Designing a nanobody against an Apibacter HAD family phosphatase

Target phosphatase: MENIKAFLLDMDGVVTNTESQYEAFWDRLKDKYGLKMDDFKHRVKGKRLKDIVSEFFSFLPIEKQKNVANDIRTYELEEMVYTPINGVLEFVKSLKKSKYKTALVTGSLRIRAQKAMKDIGLTDYFDILITADDVTKGKPDPECFRMGAEKLGVLPSECIVFEDAFNGIESAKLAGVEKIVGIMTNYSKEELTKVATIAIPDFDGLTIEDVLLKIK

Starting nanobody: QVQLQESGGGLVQAGGSLRLSCAASGTIPSIFFMGWYRQAPGKERELVAGIFSSGNTDYADSVKGRFTISRDNAKNTVYLQMNSLKPEDTAVYYCAVFMEDPEEEFEFKLYWGQGTQVTVSS

Here is the predicted structure of the unmutated complex.
């Protein structure tokens, strides 16, 4: 048996399901600024804010490009409504009843993460939250997962990380995490298993024992 | 460079009031979010109250109804009015500002004040 002591979960695309809201937002954003690209909502996936602006909105004057950036941040911080990924509530609640320590590790601000947990009924279910407020560098830098393990009093090699994005998986690996569960929110099983230990579609019917057996 | 000047902390009796302020100065683009965090000894730093550029506010459950956050955009200043103070409110209070990074276009960073001590005696 692996000497696993902790579970570290990403928020967006792992605990919270925000994809349909993002797609609707991207459609509104392109229309507002006159971007004529029907597949924009698919092309934008996984890109950083500065890359979105420079790649898609560089045709606008710089002041309008700043407006685009502000609209994206406003949507993410103030307007998004959080719903759970299928099966995740039962899984996180089972972790709370277990001996395992837990952390939520997100690139979002603490105020946003706390609101998301409240909206989906998981307030205080994680032992710690590591948020953008806590780190100096975002994923793929290992700081966030390393800090999560440290604050839980465990080694990164004693953690299982749940992630849906390549930069988050890279962050976990650089931190020294050996067991990574890819969540198929945005990528196929084939794509995720190239970099993660296993890949699963969501948490439906998933138990802690299932995870521990599968990561072997 | 951005500088945050906090004031208004101190010692107060339970049931009393304090008003914290934090003024942002220097080269200031649009400030997206201003907030107050606190950290008690042996505890994690927690958000107490935040206010967005839209005017939307959010509060920790433990302070709702007792604390009021406000901002003066002309002065780039955020205020925290703390009423009905309890010993549990004793902590170092940190001002935080989320705004565009002046050195990296279209990136946003969280900037922190040095903290001000609030002590509530029973």
């Amino acid at each position: 048996m692996e000497n696993i002591k902790a579970f570290l979960l990403d928020m967006d695309g792992v605990v919270t399901n925000t994809e349909s809201q993002y797609e609707a937002f991207w459609d509104r954003l392109k229309d507002k600024y006159g971007l004529k690209m029907d597949d924009f909502k698919h092309r934008v996936k996984g890109k950083r804010l500065k890359d979105i602006v420079s790649e898609f909105f560089s045709f606008l004057p710089i002041e309008k490009q700043k407006n685009v950036a502000n609209d994206i941040r406003t949507y993410e911080l103030e307007e998004m409504v959080y719903t759970p990924i299928n099966g995740v509530l039962e899984f996180v609640k089972s972790l709370k009843k277990s001996k395992y320590k837990t952390a939520l590790v997100t690139g979002s601000l603490r105020i946003r993460a706390q609101k998301a947990m409240k909206d989906i009924g998981l307030t205080d279910y994680f032992d710690i939250l590591i948020t953008a407020d806590d780190v100096t560098k975002g994923k793929p830098d290992p700081e966030c997962f390393r800090m999560g393990a440290e604050k839980l009093g465990v080694l990164p090699s004693e953690c299982i990380v749940f992630e849906d994005a390549f930069n988050g998986i890279e962050s976990a690996k650089l931190a020294g995490v050996e067991k990574i569960v890819g969540i198929m929110t945005n990528y196929s099983k084939e794509e995720l298993t190239k970099v993660a230990t296993i890949a699963i579609p969501d948490f439906d019917g998933l138990t802690i024992e299932d995870v521990l057996l599968k990561i072997k | 460079q951005v500088q945050l000047q906090e004031s208004g902390g101190g010692l107060v009796q339970a049931g009393g009031s304090l008003r914290l302020s934090c003024a942002a100065s220097g080269t200031i683009p649009s400030i997206f979010f201003m907030g107050w965090y606190r950290q008690a000894p042996g505890k994690e730093r927690e958000l107490v109250a935040g206010i967005f550029s839209s005017g939307n506010t959010d509060y920790a459950d433990s302070v709702k109804g007792r604390f009021t956050i406000s901002r003066d955009n002309a002065k780039n200043t955020v205020y925290l009015q703390m009423n009905s103070l309890k010993p549990e409110d004793t902590a170092v209070y940190y001002c935080a500002v989320f705004m565009e990074d002046p050195e990296e276009e279209f990136e946003f960073k969280l900037y922190w004040g040095q903290g001000t001590q609030v002590t509530v005696s029973s």

The site is mostly helical, with the target's hydrophobic Leu49, Val53, Leu77, Leu109 and Ile111 lying among charged residues such as Lys50, Arg73, Glu78 and Asp133. The starting binder meets it with all three binding loops (CDR1 to CDR3) and part of its framework. Numbering is sequential along each chain and follows no antibody scheme.

All structures and binding outcomes here are computed predictions, not measurements. Each step applies one or more swaps to the best binder so far, called the reference, and is judged against it.

Step 1. What does Phe33Ser + Asp58Ser + Phe108Leu do to the starting design? Result: Predicted binding is much weaker. In the reference, Phe33 (CDR1) and Asp58 (CDR2) rest against the target's Ile111, and Phe108 (CDR3) against its Leu49 and Arg73. The variant cannot be placed reliably on the target. Losing two aromatic rings may be responsible, but no swap is isolated.

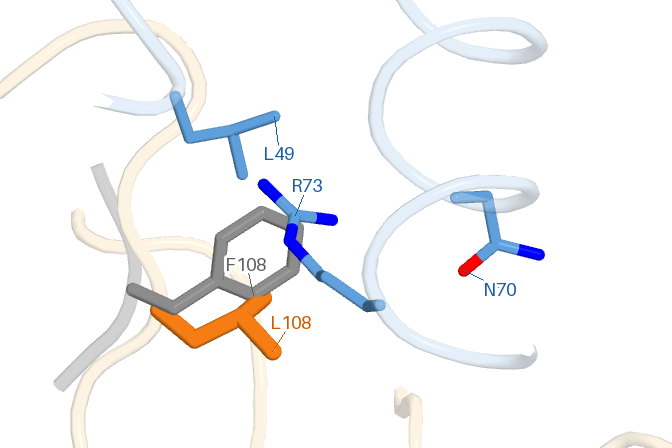
Phe108Leu with the old side chain in gray, the new in orange, and target Leu49, Asn70 and Arg73 in blue. In every panel, a dashed line is a polar contact in that particular model; a bond that most other predictions lack is treated as absent in the text.

Step 2. How does Phe106Met, in CDR3, fare? Result: The model predicts weaker binding. Methionine keeps the ring's contacts with target Val53, Gln65 and Lys66 but stops packing against Lys50. A flexible chain probably covers this patch less well than a broad, rigid ring.

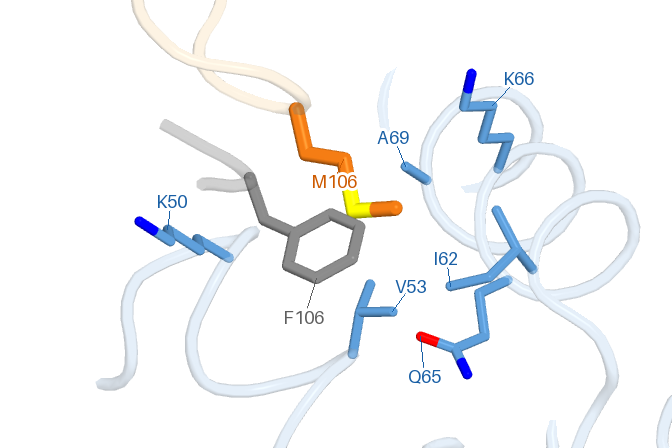
Phe106Met among target Lys50, Val53, Ile62, Gln65, Lys66 and Ala69.

Step 3. What follows from Gly50Ser + Asn56Thr + Phe106Ile? Result: Computed binding is far weaker. The swaps replace the ring at 106 and two CDR2 residues: Gly50, which grazes target Ile111, and Asn56, which hydrogen-bonds to target Glu78. No dependable complex emerges to show which loss matters.

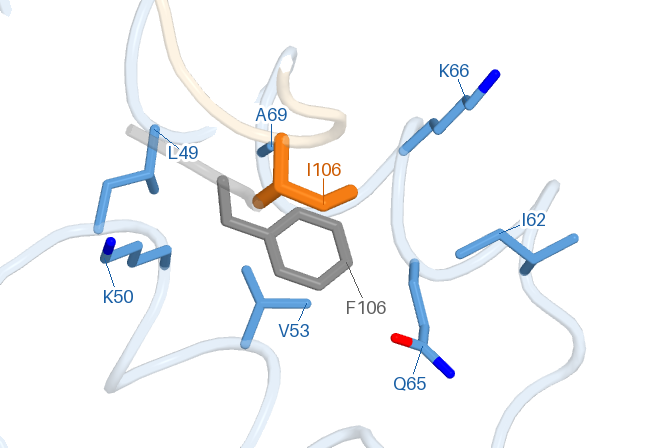
Phe106Ile near target Lys50, Val53, Gln65 and Lys66.

Step 4. What is the effect of Phe32Ala + Phe98Thr + Glu104Asp? Result: Much weaker binding is predicted. In the reference, Phe32 (CDR1) and Phe98 (CDR3) both meet target Leu77, while Glu104 forms a salt bridge with target Lys50. All three replacements are smaller and may fall short, though their positions are uncertain.

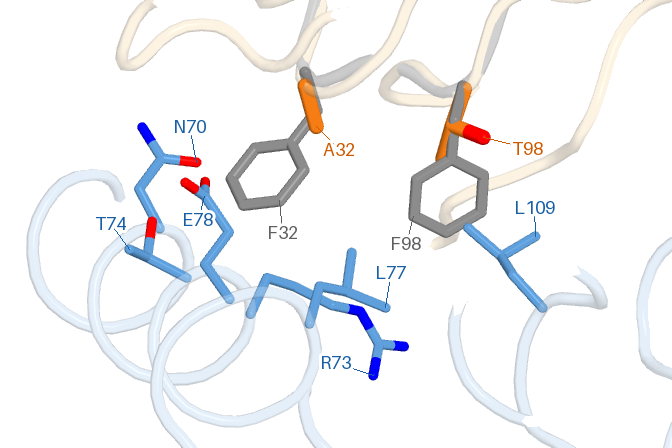
Phe32Ala + Phe98Thr overlaid on the earlier pose, near target Arg73, Thr74, Leu77 and Leu109.

Step 5. How does Phe33His + Asn56His + Phe98Trp compare? Result: Binding is predicted to be far weaker. The original residues touch the target's Ile111, Glu78, Leu77 and Leu109, and the variant finds no convincing fit. Added polarity at 33 or bulk at 98 could suit this largely hydrophobic surface poorly.

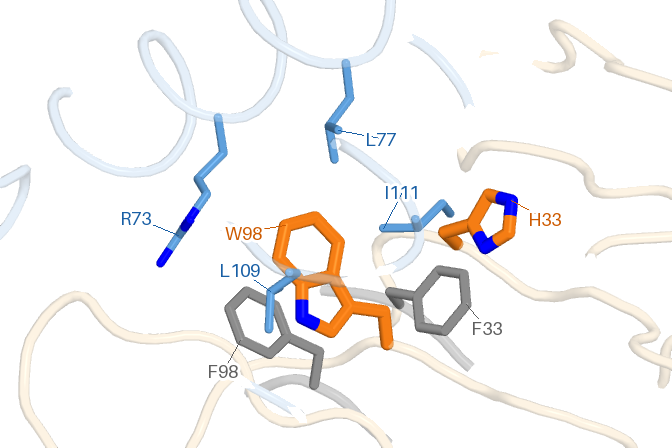
Phe33His + Phe98Trp with target Arg73, Leu77, Leu109 and Ile111.

Step 6. What happens with Phe52His + Ser54Met + Phe108Glu? Result: Modelled binding is much weaker. In CDR2, Phe52 normally covers target Leu77, Glu78 and Ile111, and Ser54 hydrogen-bonds to that glutamate. The swaps remove a hydroxyl and make two hydrophobic positions polar, but the complex is too uncertain to trace the consequences.

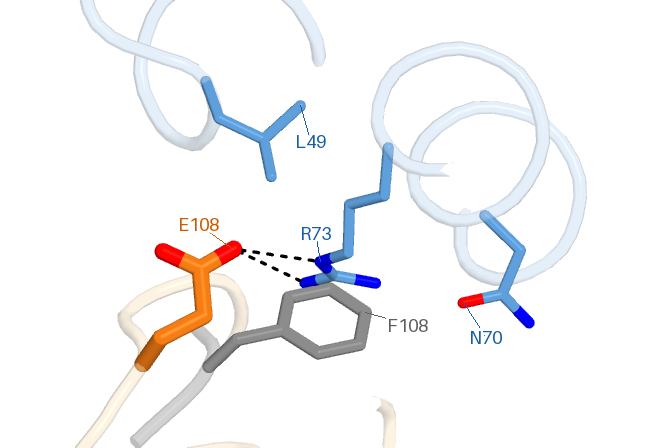
Phe108Glu beside target Leu49, Asn70 and Arg73.

Step 7. What does Ser30Asn + Phe98Tyr + Glu105Leu do? Result: Predicted binding is stronger, and this design becomes the reference. Tyr98 retains target Leu77 and Leu109 while adding packing and a hydrogen bond with Arg73. Leu105 settles against target Ile62, which the glutamate only brushed, and Asn30 just reaches target Asn70. Binder Glu107 also gains a salt bridge to target Lys50. The two CDR3 swaps look chemically apt, but their shares cannot be separated here.

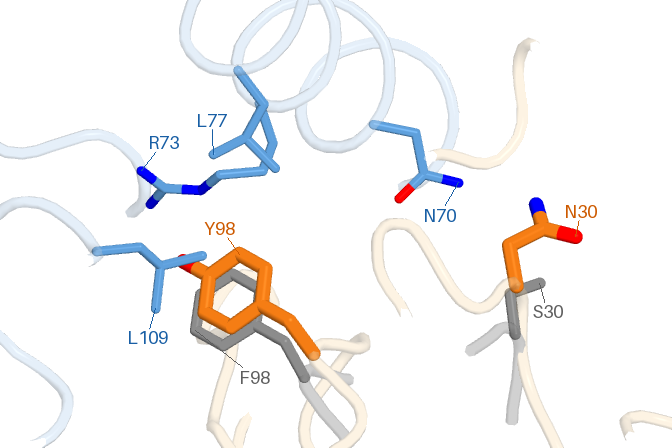
Ser30Asn + Phe98Tyr with target Asn70, Arg73, Leu77 and Leu109.

Step 8. How does Ser54His + Asp58Tyr + Tyr98Trp fare? Result: Weaker binding is expected. His54 trades the hydrogen bond to target Glu78 for contact with Thr74. Trp98 leaves target Arg73 and Leu77, keeping Leu109 and reaching Ala132. Tyr58 adds a hydrogen bond to target Gln114, apparently too little to compensate.

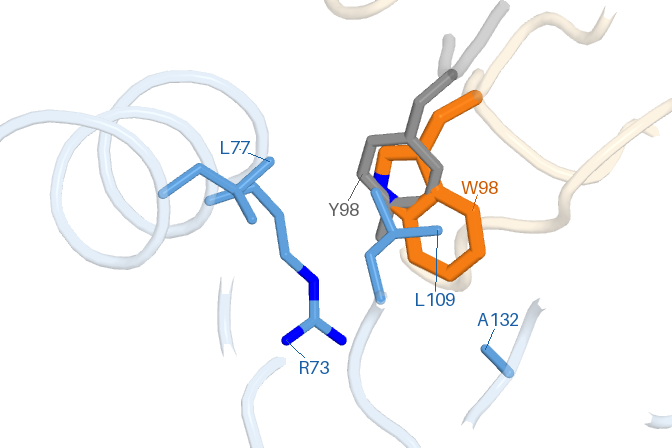
Tyr98Trp among target Arg73, Leu77, Leu109 and Ala132.

Step 9. What comes of Leu110Val, in CDR3? Result: Predicted binding is about the same, so the reference stays. The shorter valine keeps target Asp133 but loses Leu109. Contacts shift elsewhere, including a new one between binder Tyr98 and target Ile111, and gains may balance losses.

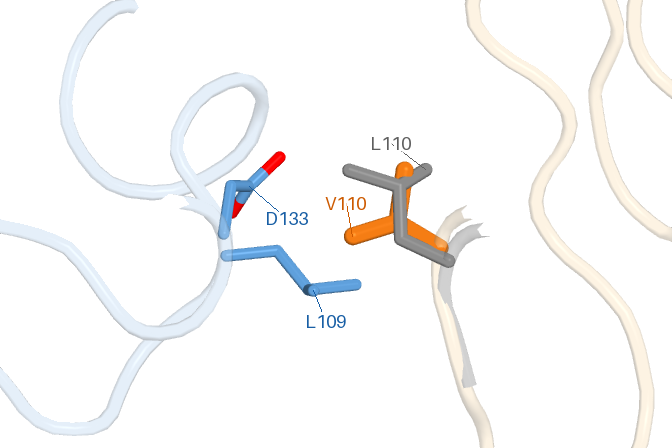
Leu110Val beside target Leu109 and Asp133.

Step 10. How does Ser54Lys + Leu105Val + Phe108Glu compare? Result: The prediction is for weaker binding. Lys54 and Glu108 form salt bridges with target Glu79 and Arg73, respectively. However, Val105 no longer reaches target Ile62, and the ring that covered target Leu49 and Ala69 is gone. New charge pairs seem a poor exchange for this hydrophobic packing, perhaps because water competes for charged groups.

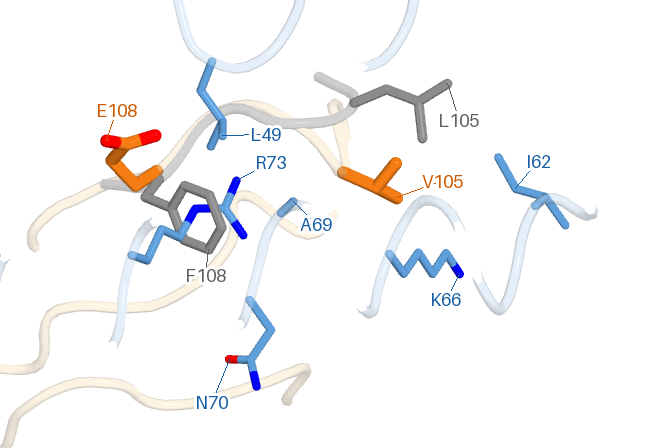
Leu105Val + Phe108Glu near target Leu49, Ile62, Ala69 and Arg73.

Step 11. What is the effect of Tyr98Ala? Result: Computed binding weakens. Alanine makes no lasting contact where tyrosine spans target Arg73, Leu77 and Leu109. Binder Phe108 also loses target Leu49, suggesting that the tyrosine helps position the rest of CDR3.

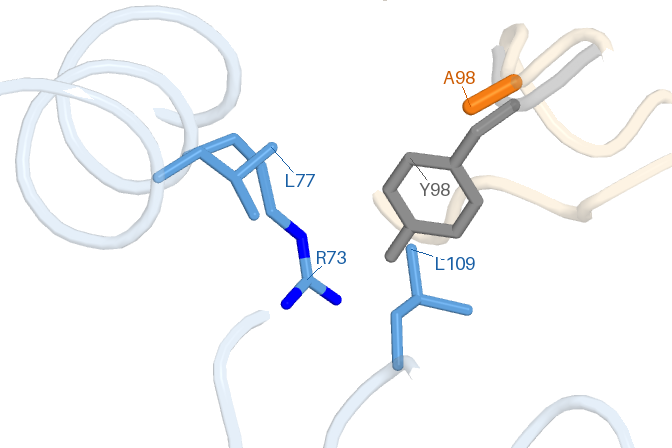
Tyr98Ala with target Arg73, Leu77 and Leu109.

Step 12. What happens with Tyr98Gln? Result: Binding comes out weaker in the model. Glutamine only skims target Arg73, Leu77 and Leu109. A capacity for hydrogen bonding apparently cannot replace the ring's packing surface.

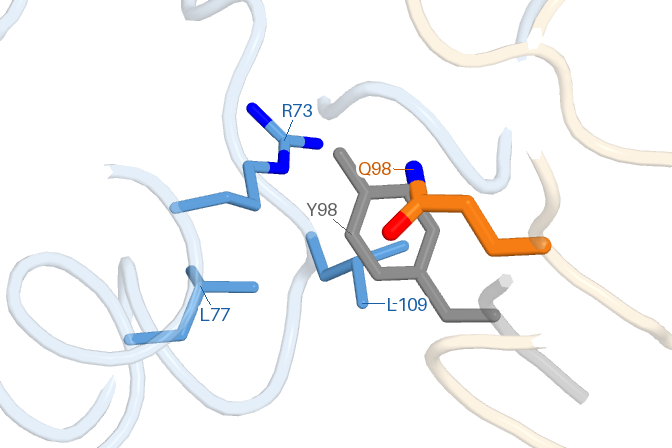
Tyr98Gln with target Arg73, Leu77 and Leu109.

Step 13. What does Leu110Arg do? Result: It weakens predicted binding. The arginine hydrogen-bonds to the backbone of target Ala132 and Asp133 but gives up Leu109, while binder Tyr98 loses its packing against target Arg73 and Leu77. The lost packing likely outweighs the new bonds.

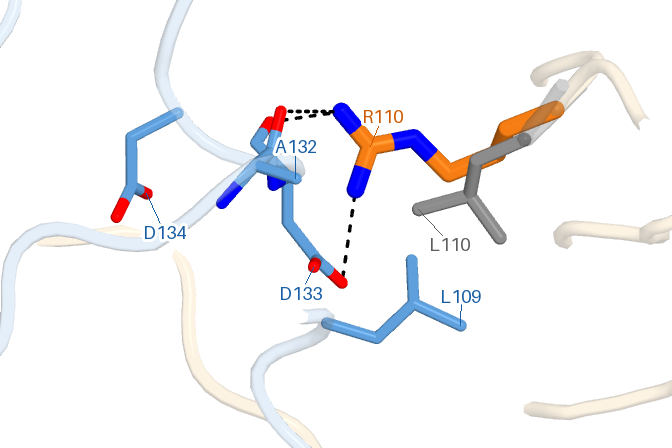
Leu110Arg near target Leu109, Ala132, Asp133 and Asp134.

Step 14. How does Asp58Val fare? Result: Modelled binding is essentially unchanged, and the swap is not kept. Valine leans on target Ile111 just as aspartate does, so the charge at binder position 58 seems dispensable.

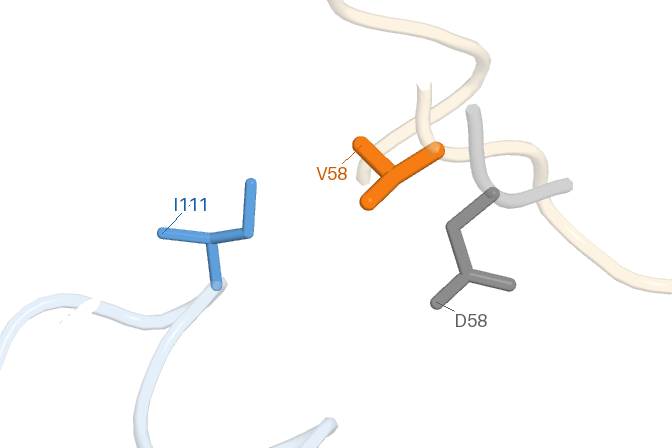
Asp58Val beside target Ile111.

Step 15. What follows from Asp58Trp + Tyr98Gln + Phe106Val? Result: Far weaker binding is predicted. No trustworthy placement is found. Gln98 is already unfavorable alone, and valine probably cannot replace Phe106, which in the reference spreads over target Lys50, Val53, Ile62, Gln65, Lys66 and Ala69. The tryptophan's part is unknown.

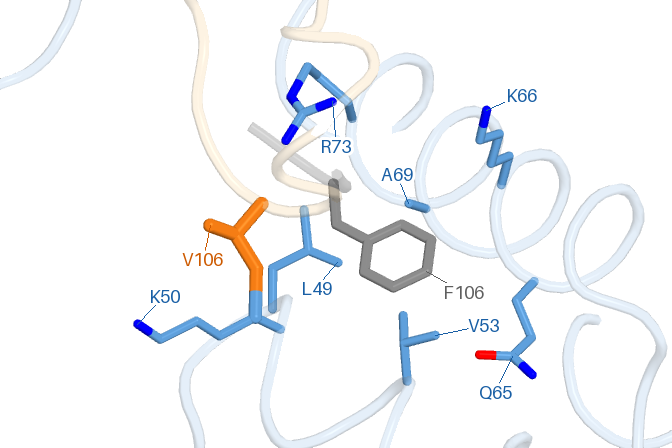
Phe106Val near target Lys50, Val53, Gln65, Lys66 and Ala69.

Step 16. What comes of Leu110Lys? Result: Expected binding is weaker. The lysine loses target Leu109 and hardly meets Asp133, despite their opposite charges. As with arginine, a nearby acid does not appear sufficient to make this position favor a positive residue.

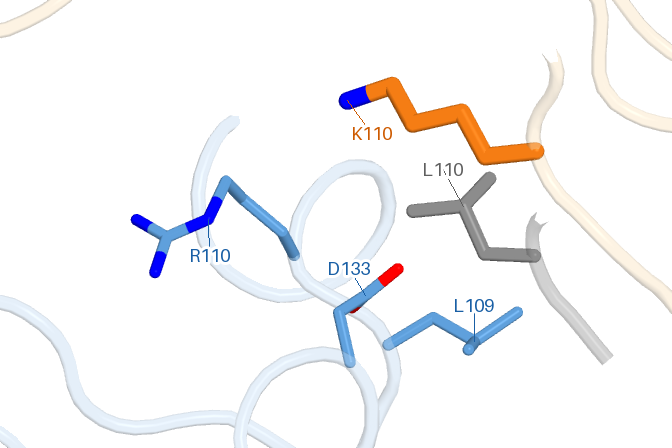
Leu110Lys with the target's Leu109, Arg110 and Asp133.

Step 17. How does Glu100Gln, in CDR3, compare? Result: Predicted binding holds about level, and the reference stands. Both side chains only brush target Lys66 and Asn70, with glutamine also grazing Ala69, so there is probably little interaction to lose.

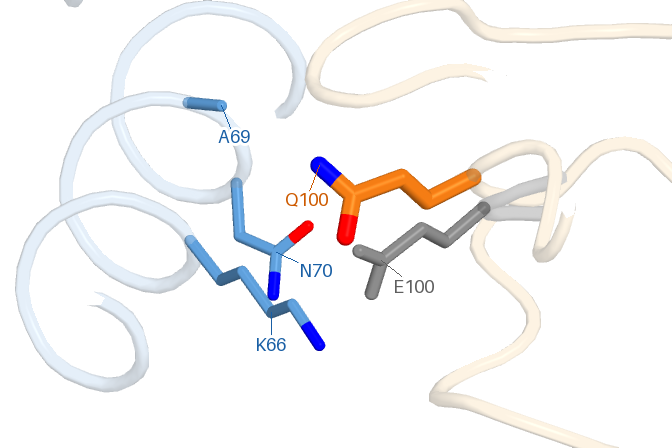
Glu100Gln near target Lys66, Ala69 and Asn70.

Step 18. What happens with Phe32Leu, in CDR1? Result: Stronger binding is predicted, and the swap is kept. The reference's Phe32 lies against target Asn70 and Arg73, whereas leucine meets Arg73 and Leu77. Binder Phe33 and Glu100 also gain packing with target Leu109 and Lys66, respectively. The smaller hydrophobic side chain may let the loops seat more closely.

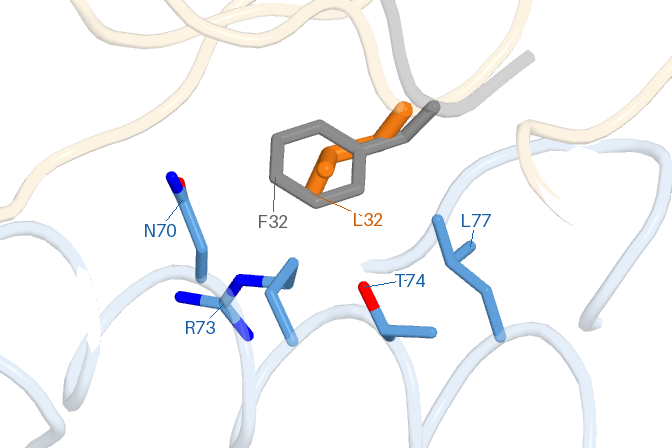
Phe32Leu among target Asn70, Arg73, Thr74 and Leu77.

The best design overall carries Ser30Asn + Phe32Leu + Phe98Tyr + Glu105Leu. Its predicted binding is far stronger than the starting nanobody's, with moderate confidence in the modelled interface.

Final nanobody: QVQLQESGGGLVQAGGSLRLSCAASGTIPNILFMGWYRQAPGKERELVAGIFSSGNTDYADSVKGRFTISRDNAKNTVYLQMNSLKPEDTAVYYCAVYMEDPEELFEFKLYWGQGTQVTVSS

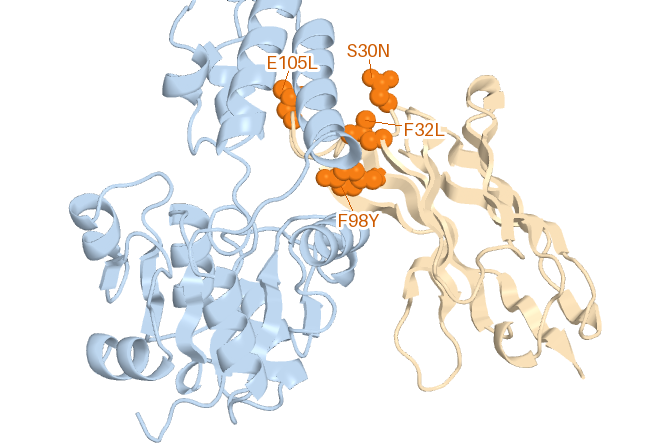
The whole final complex, with the target pale blue, the binder pale orange and the changed side chains as orange spheres.

What does this target want from a binder? The predictions favor well-fitted hydrophobic packing, supported by polar contacts. Around target Arg73, Leu77 and Leu109, they favor leucine at binder position 32 and tyrosine at 98. The tyrosine's packing persists in the final model, though its hydrogen bond does not. Phenylalanine is the preferred residue at 106, over target Val53 and its neighbors, while 110 suits an aliphatic side chain such as leucine or valine.

Other preferences rest only on contacts and combined swaps: leucine at 105 for target Ile62, phenylalanine at 108 for target Leu49, phenylalanines at 33 and 52 for target Ile111, and a small hydrogen-bond donor at 54 for target Glu78. Binder positions 58 and 100 each tolerate losing their charge.

The predictions argue against alanine or glutamine at 98, methionine at 106 and a positive charge at 110. More broadly, they discourage giving up hydrophobic contact to gain a salt bridge or hydrogen bond.